Target: ParB-like nuclease domain from Pseudomonadota.

Target sequence: MIKPMITQIFQSVGATLNPESPPLISCQKHLDMNVVRNKMAHFQVFVVRVHDVELRGKRYWLVVDGHHNLAAALLSGKPIKWKEPPRKYQNIMKKYTASELEHFLIQNVTDSPHFYVATGRTVMELL

Starting minibinder: MVEFKSEKDFEEFEEEIFSKPPENALAFALFMIGNAGEGYRERFEEIAEELEERVKRKEEAESQ

Predicted starting complex, target first:
């Protein structure tokens, strides 16, 4: 089956995507392939920033910055450095209670529902 | 959504995808299914299906 192979692939390109890590999800609207190509050509390590968050009782790593870096790392096979969200993002999120943050993250996505990075499939429990 | 300037631009990028190790290319293609707009999602699904076959064949060849 494809699932075990995909998990293994992500483990090989990322620093620590192990069985205990929360699922990696995204809801980004735009990805410019020329930017991805340029990053593949010019960088050896790619920073991707994730928000470790619980949504509707399940824990996720939500990609909040570095979507082009993630794409470049996956295609090139070069390593990812996983980091916390940017400080500006953190400062905004401090203004919310846990319940308000959950509502914001689930209800205020742009034109793209959350999807699993590893499969491209929609995260149905967050619709 | 994913945007390409032209069909030729997409075809050139597709060649680059298939020039990479199939495991890496597959992980990328699956991520792109999630990102792609309506006009490109099916194409990345087709790319992923082909890459799944290539990964399978490689694993079988390496299996003892």
């Amino acid at each position: 089956m494809i699932k075990p192979m995909i998990t293994q692939i992500f483990q090989s390109v990322g620093a620590t995507l192990n069985p205990e890590s929360p699922p990696l999800i995204s809801c980004q609207k735009h990805l410019d392939m020329n930017v991805v190509r340029n990053k593949m050509a010019h960088f050896q390590v790619f920073v991707v920033r994730v928000h470790d968050v619980e949504l509707r009782g399940k824990r996720y790593w939500l990609v909040v910055d570095g979507h082009h870096n993630l794409a470049a790392a996956l295609l090139s096979g070069k390593p990812i450095k996983w980091k916390e969200p940017p400080r500006k993002y953190q400062n905004i999120m401090k203004k919310y209670t846990a319940s308000e943050l959950e509502h914001f993250l689930i209800q205020n996505v742009t034109d793209s529902p959350h999807f699993y990075v590893a499969t491209g499939r929609t995260v149905m429990e967050l619709l | 959504m994913v945007e390409f300037k032209s069909e030729k631009d997409f075809e050139e990028f597709e060649e680059e995808i298939f020039s990479k190790p199939p495991e890496n290319a597959l992980a990328f293609a699956l991520f792109m299914i999630g990102n792609a707009g309506e006009g490109y999602r099916e194409r990345f699904e087709e790319i992923a299906e082909e890459l799944e076959e290539r990964v399978k064949r490689k694993e079988e060849a390496e299996s003892q």

All structures and binding outcomes described here were computed, not measured.

## Step 1: Position 27

Ala27→Arg left predicted binding essentially unchanged and was not kept. In binder helix 2, alanine had rested against target Phe10 and Leu74, whereas arginine hydrogen-bonded to target Ser12. The new polar contact may have offset the lost nonpolar ones.

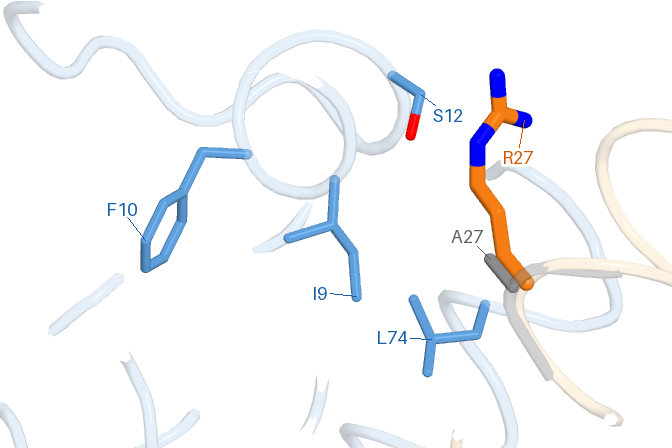
Ala27→Arg near target Phe10, Ser12 and Leu74, with the old side chain gray, the new one orange and target residues blue. The close-ups each come from a single predicted structure, whose polar contacts are dashed; the description keeps to bonds found in a majority of the models.

## Step 2: Positions 3, 9, 34 and 35

Glu3→Tyr + Asp9→Gly + Gly34→Gln + Asn35→Arg was predicted to be severely damaging and was discarded. No reliable complex emerged. Binder Asp9 had formed a salt bridge with target Arg37, which glycine cannot make. Binder Gly34 and Asn35 had lain near target Phe115 and Leu31, respectively, where longer polar side chains may have been crowded.

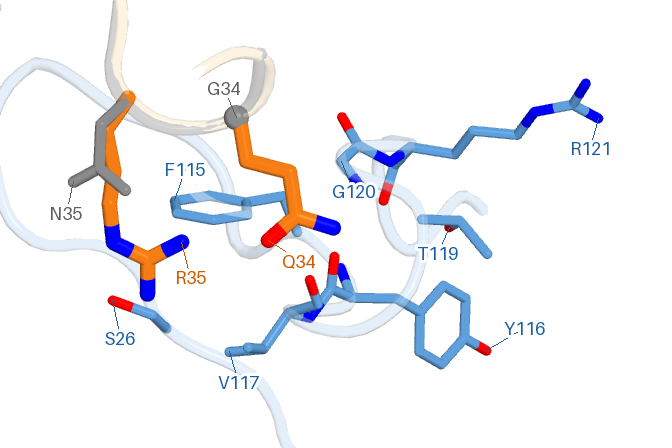
Asn35→Arg + Gly34→Gln overlaid on the parent pose, with target Phe115, Val117 and Gly120.

## Step 3: Position 31

Phe31→Tyr made predicted binding stronger, and the variant became the parent sequence. This helix 2 ring kept its contacts with target Leu70, Ala71, Leu74, Phe115 and Val117, reached target Leu31, and gained a hydrogen bond to the target's His67 backbone. Tyrosine apparently suited a hydrophobic pocket with a polar backbone group within reach of its hydroxyl.

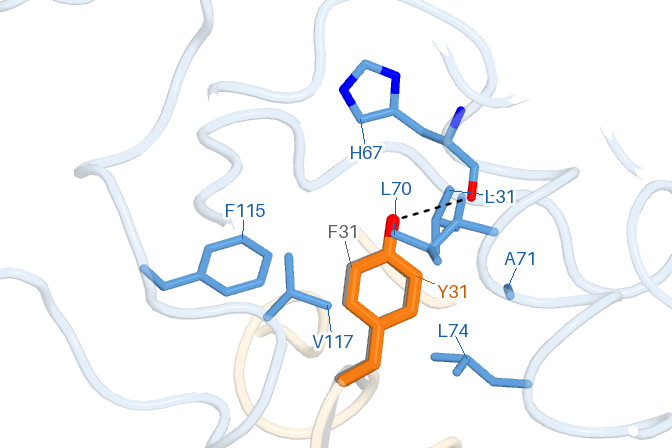
Phe31→Tyr among target His67, Leu70, Leu74 and Phe115.

## Step 4: Positions 30, 33, 34 and 41

Leu30→Val + Ile33→Thr + Gly34→Asp + Arg41→Gln was computed to be highly unfavorable, so the parent sequence stood. The variant could not be placed with confidence. Binder Leu30 and Ile33 had lain along the target's Ala118–Gly120 loop, and the binder's Gly34 backbone had bonded to target Lys29. Shorter branched side chains and an added charge may have disrupted this close approach.

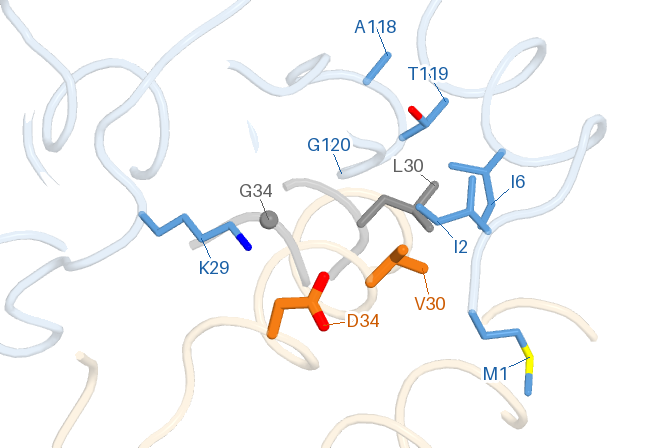
Leu30→Val + Gly34→Asp with target Lys29, Ala118, Thr119 and Gly120.

## Step 5: Positions 17, 23, 26 and 30

With Ile17→Arg + Glu23→Tyr + Leu26→Arg + Leu30→Phe, predicted binding was far weaker, and the set was dropped. Its bound arrangement was uncertain. Of the replaced residues, only Leu30 had been closely engaged, touching target Ala118 and Thr119 and bonding backbone to backbone with Gly120. Phenylalanine may have been too bulky there, although its effect was not isolated.

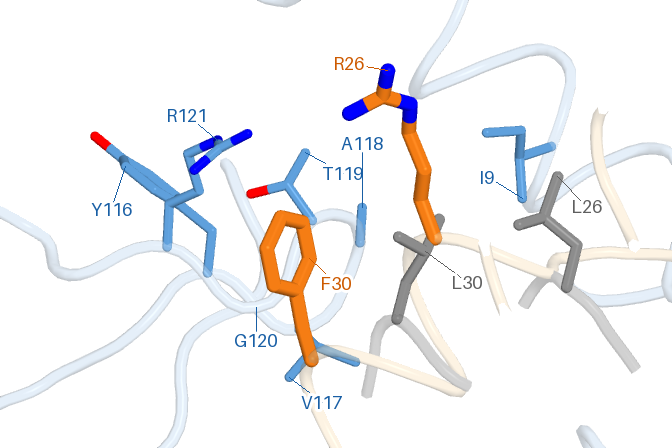
Leu30→Phe + Leu26→Arg superimposed on the parent pose, with target Ile9, Ala118 and Thr119.

## Step 6: Positions 9, 13 and 28

Asp9→Gly + Phe13→Asp + Phe28→Trp was predicted to diminish binding sharply and was not retained. In helix 1, the salt bridge to target Arg37 moved from position 9 to Asp13, which lacked phenylalanine's contact with target Leu75. Binder Trp28 still met target Ala71, Leu74 and Leu75 and added Met33, but binder Phe4 and Met32 lost that methionine. A glycine-weakened helix, a lost aromatic surface or an oversized ring could each have contributed.

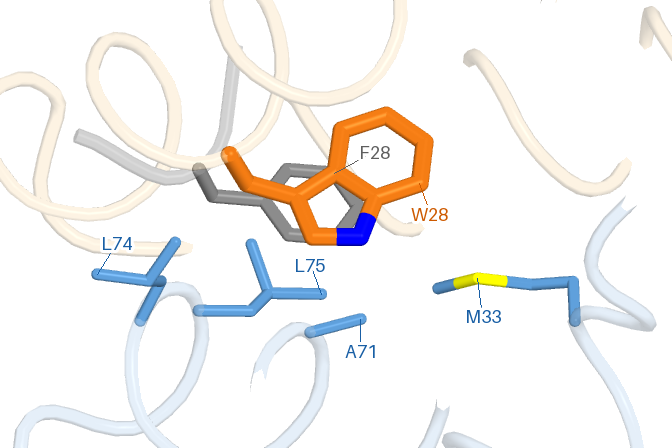
Phe28→Trp beside target Met33, Ala71, Leu74 and Leu75.

## Step 7: Positions 20, 30 and 35

Lys20→His + Leu30→Asn + Asn35→Val was predicted to boost binding, and all three entered the parent sequence. His20, in the loop before helix 2, stayed against target Leu75 and added a hydrogen bond to its backbone. Binder Asn30 bonded to the backbone of target Ala118 while preserving the link to Gly120. Binder Val35 extended a contact with target Leu31 to Lys29 and Phe115.

The gain plausibly came from matching polar groups to exposed backbone and a nonpolar group to a hydrophobic surface, but the contributions could not be separated.

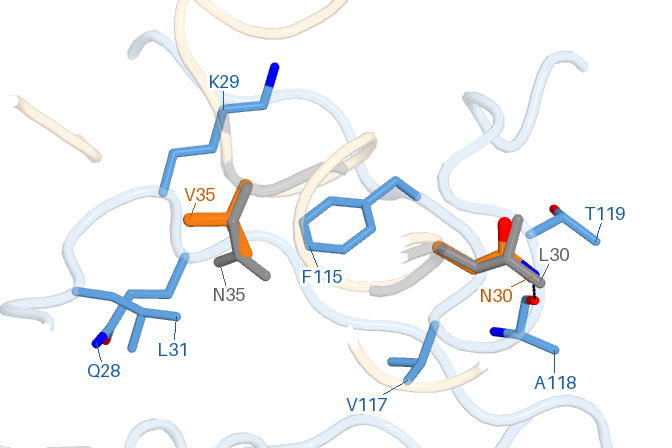
Leu30→Asn + Asn35→Val with target Lys29, Leu31, Phe115 and Ala118.

## Step 8: Positions 2, 31 and 33

Val2→Tyr + Tyr31→Phe + Ile33→Leu gave weaker predicted binding and was set aside. Binder Phe31 still occupied the pocket but could not bond to target His67, a likely cost given step 3. Binder Leu33 only grazed target Gly120, where isoleucine had sat closely. Near the binder's N-terminus, Tyr2 traded target Met33 for Leu31 and a backbone hydrogen bond with Lys29.

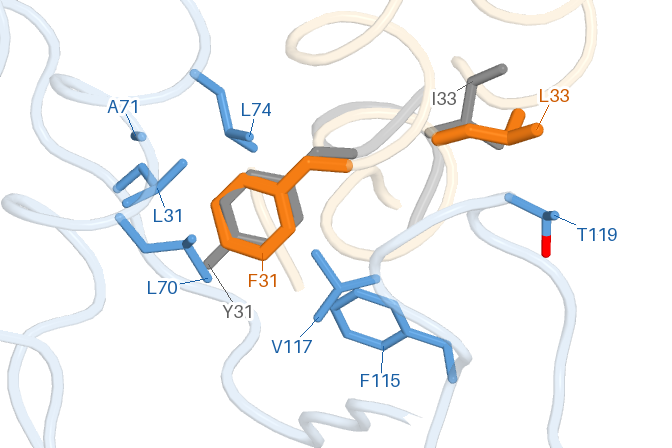
Tyr31→Phe + Ile33→Leu with target Leu70, Phe115, Val117 and Thr119.

## Step 9: Positions 2, 12 and 33

Val2→Phe + Glu12→Asp + Ile33→Val was predicted to be tolerated, without enough benefit to replace the parent sequence. Binder Phe2 reached target Leu31 as well as Met33, Val33 stayed against target Gly120, and position 12 remained unengaged. Losses elsewhere, including binder Met1's backbone bond with target Lys29, may have balanced the ring's wider reach.

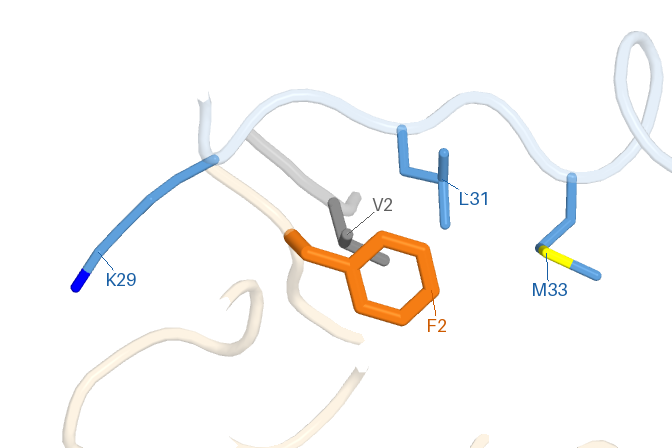
Val2→Phe near target Lys29, Leu31 and Met33.

## Step 10: Positions 4, 31 and 35

Phe4→Tyr + Tyr31→Phe + Val35→Leu was computed to be unfavorable and went no further. The bond to target His67 disappeared again, and binder Tyr4 lost phenylalanine's contact with target Met33. Binder Leu35 touched the same residues as valine, making the two aromatic substitutions the likelier causes.

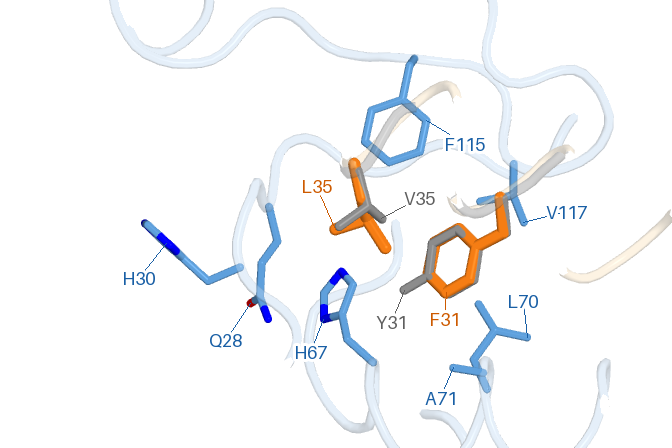
Tyr31→Phe + Val35→Leu with target His67, Leu70 and Phe115.

## Step 11: Position 46

Glu46→Leu was computed to be neutral, and glutamate stayed. Neither side chain at this helix 3 position made lasting contact with the target, which probably explains why exchanging a charge for a hydrophobic group mattered little.

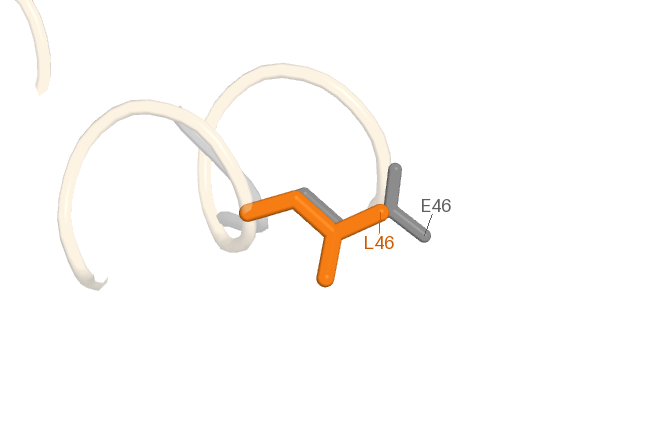
Glu46→Leu, with no target residue near enough to draw.

## Step 12: Positions 28, 31 and 34

Predicted binding was much weaker with Phe28→Lys + Tyr31→Phe + Gly34→Ala, which was rejected. No dependable binding mode was found. Lysine put a charge where binder Phe28 had covered nonpolar target Ala71, Leu74 and Leu75. That mismatch may have compounded the loss of the tyrosine hydroxyl and the extra bulk at position 34.

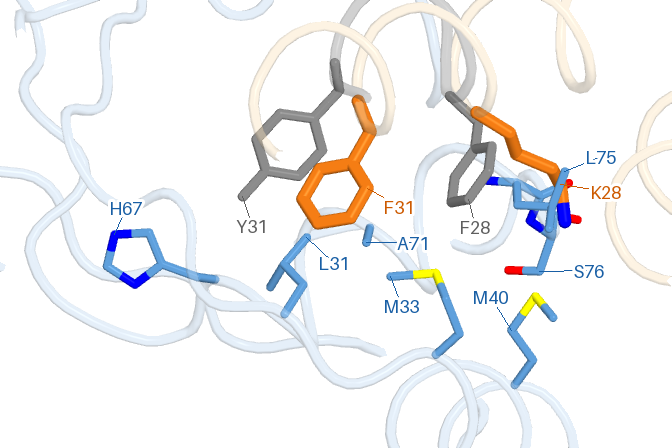
Tyr31→Phe + Phe28→Lys laid over the parent pose, with target Met33, His67, Ala71 and Leu75.

## Step 13: Positions 2, 17, 29 and 33

Val2→Phe + Ile17→Val + Ala29→Met + Ile33→Val was predicted to be advantageous and produced the next parent sequence. Binder Phe2 spanned target Leu31 and Met33, and Val33 met target Gly120, just as in the neutral step 9. That comparison pointed toward Val17 or Met29, or the retention of Glu12, yet neither new residue engaged the target consistently.

Binder Arg41 did gain a hydrogen bond to the backbone of target Gly120. Repacking within the binder might have positioned it, but the contacts did not establish a cause.

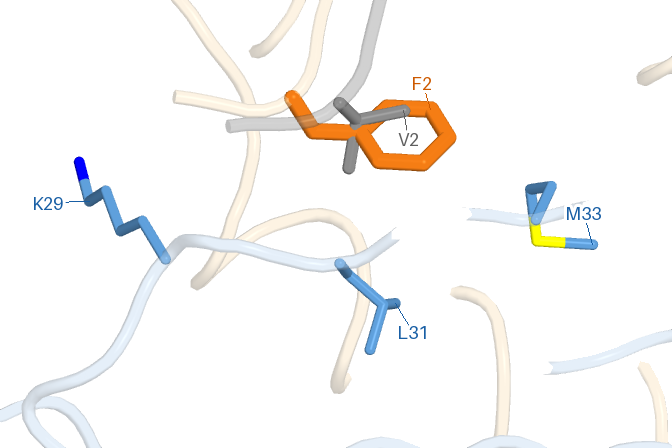
Val2→Phe alongside target Lys29, Leu31 and Met33.

## Step 14: Positions 23, 28, 34 and 41

Glu23→Trp + Phe28→His + Gly34→Ser + Arg41→Gln was predicted to diminish binding greatly and was not adopted. The complex was too uncertain to interpret. Histidine may have been too polar for the target patch of Met33, Ala71, Leu74 and Leu75, and glutamine too short to reach target Gly120. Serine also added a side chain close to the target surface.

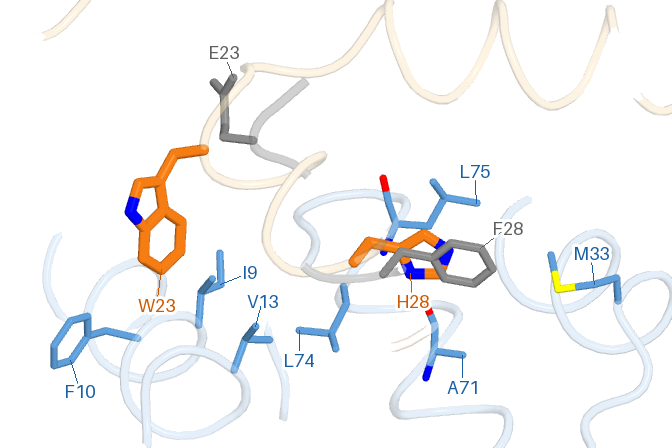
Phe28→His + Glu23→Trp with target Val13, Met33, Leu74 and Leu75.

## Step 15: Positions 28, 30 and 31

Phe28→Trp + Asn30→Ser + Tyr31→Phe was computed to be strongly unfavorable, leaving the parent sequence in place. Binder Ser30 kept the backbone link to target Gly120 but lost the bond to Ala118 and the contact with Thr119. Binder Phe31 gave up the bond to target His67, while Trp28 reached nothing new. The missing hydrogen bonds offered a plausible explanation, though tryptophan's bulk may also have mattered.

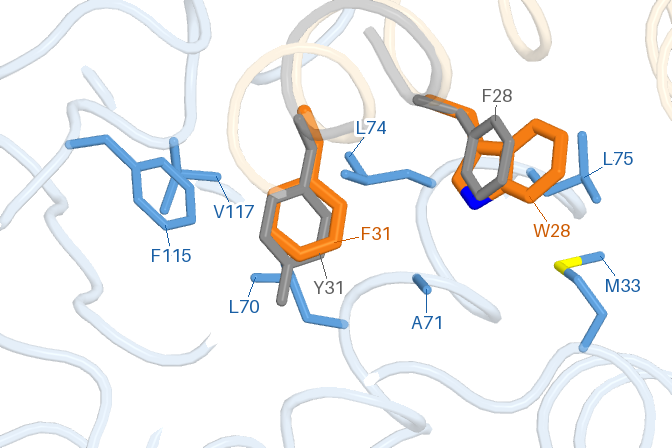
Tyr31→Phe + Phe28→Trp among target Met33, Ala71, Leu74 and Phe115.

## Step 16: Positions 16, 24 and 31

Glu16→Asp + Asn24→Asp + Tyr31→Ile was predicted to be very damaging and was discarded. The variant had no well-defined placement. Isoleucine offered neither the ring nor the hydroxyl that had suited the pocket, and shortening binder Glu16 may have strained its salt bridge with target Arg37. Binder Asn24 had only skimmed the surface around target Leu74 and Leu75.

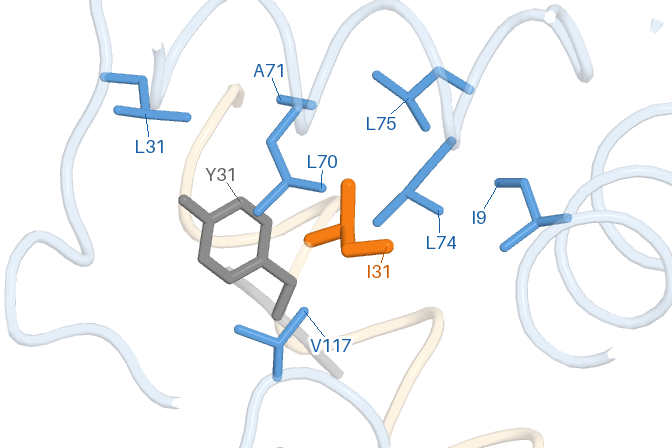
Tyr31→Ile with target Leu70, Ala71, Leu74 and Val117.

## The resulting design

The best design came from step 13 and also carried the substitutions of steps 3 and 7. Its predicted binding was far stronger than the starting minibinder's, and its interface was modelled with confidence.

Final sequence: MFEFKSEKDFEEFEEEVFSHPPENALAFMNYMVGVAGEGYRERFEEIAEELEERVKRKEEAESQ

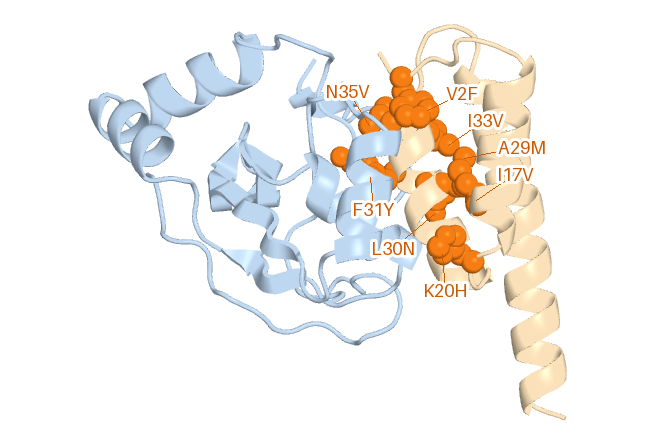
The final complex, with the target pale blue, the binder pale orange and side chains that differ from the start as orange spheres.

The predictions favored an aromatic center on binder helix 2. Tyr31 had the clearest support, as the only substitution to help when tested alone: it filled the hydrophobic pocket and bonded to the target's His67 backbone. Binder Phe28 covered the adjoining patch around target Leu74 and Leu75, with nonpolar Phe2, Phe13, Met32 and Val35 extending the coverage.

Around that center, the favored design offered hydrogen bonds to target backbone, from binder His20 to Leu75, Asn30 to Ala118 and Arg41 to Gly120. Binder Glu16 supplied an acidic partner for target Arg37.

The predictions argued against replacing binder Tyr31, putting a charged, polar or larger residue at 28, using valine, phenylalanine or serine at 30, or giving Gly34 a side chain. Except for the preference for tyrosine over phenylalanine at 31, these cautions rested on combined substitutions and remained inferences.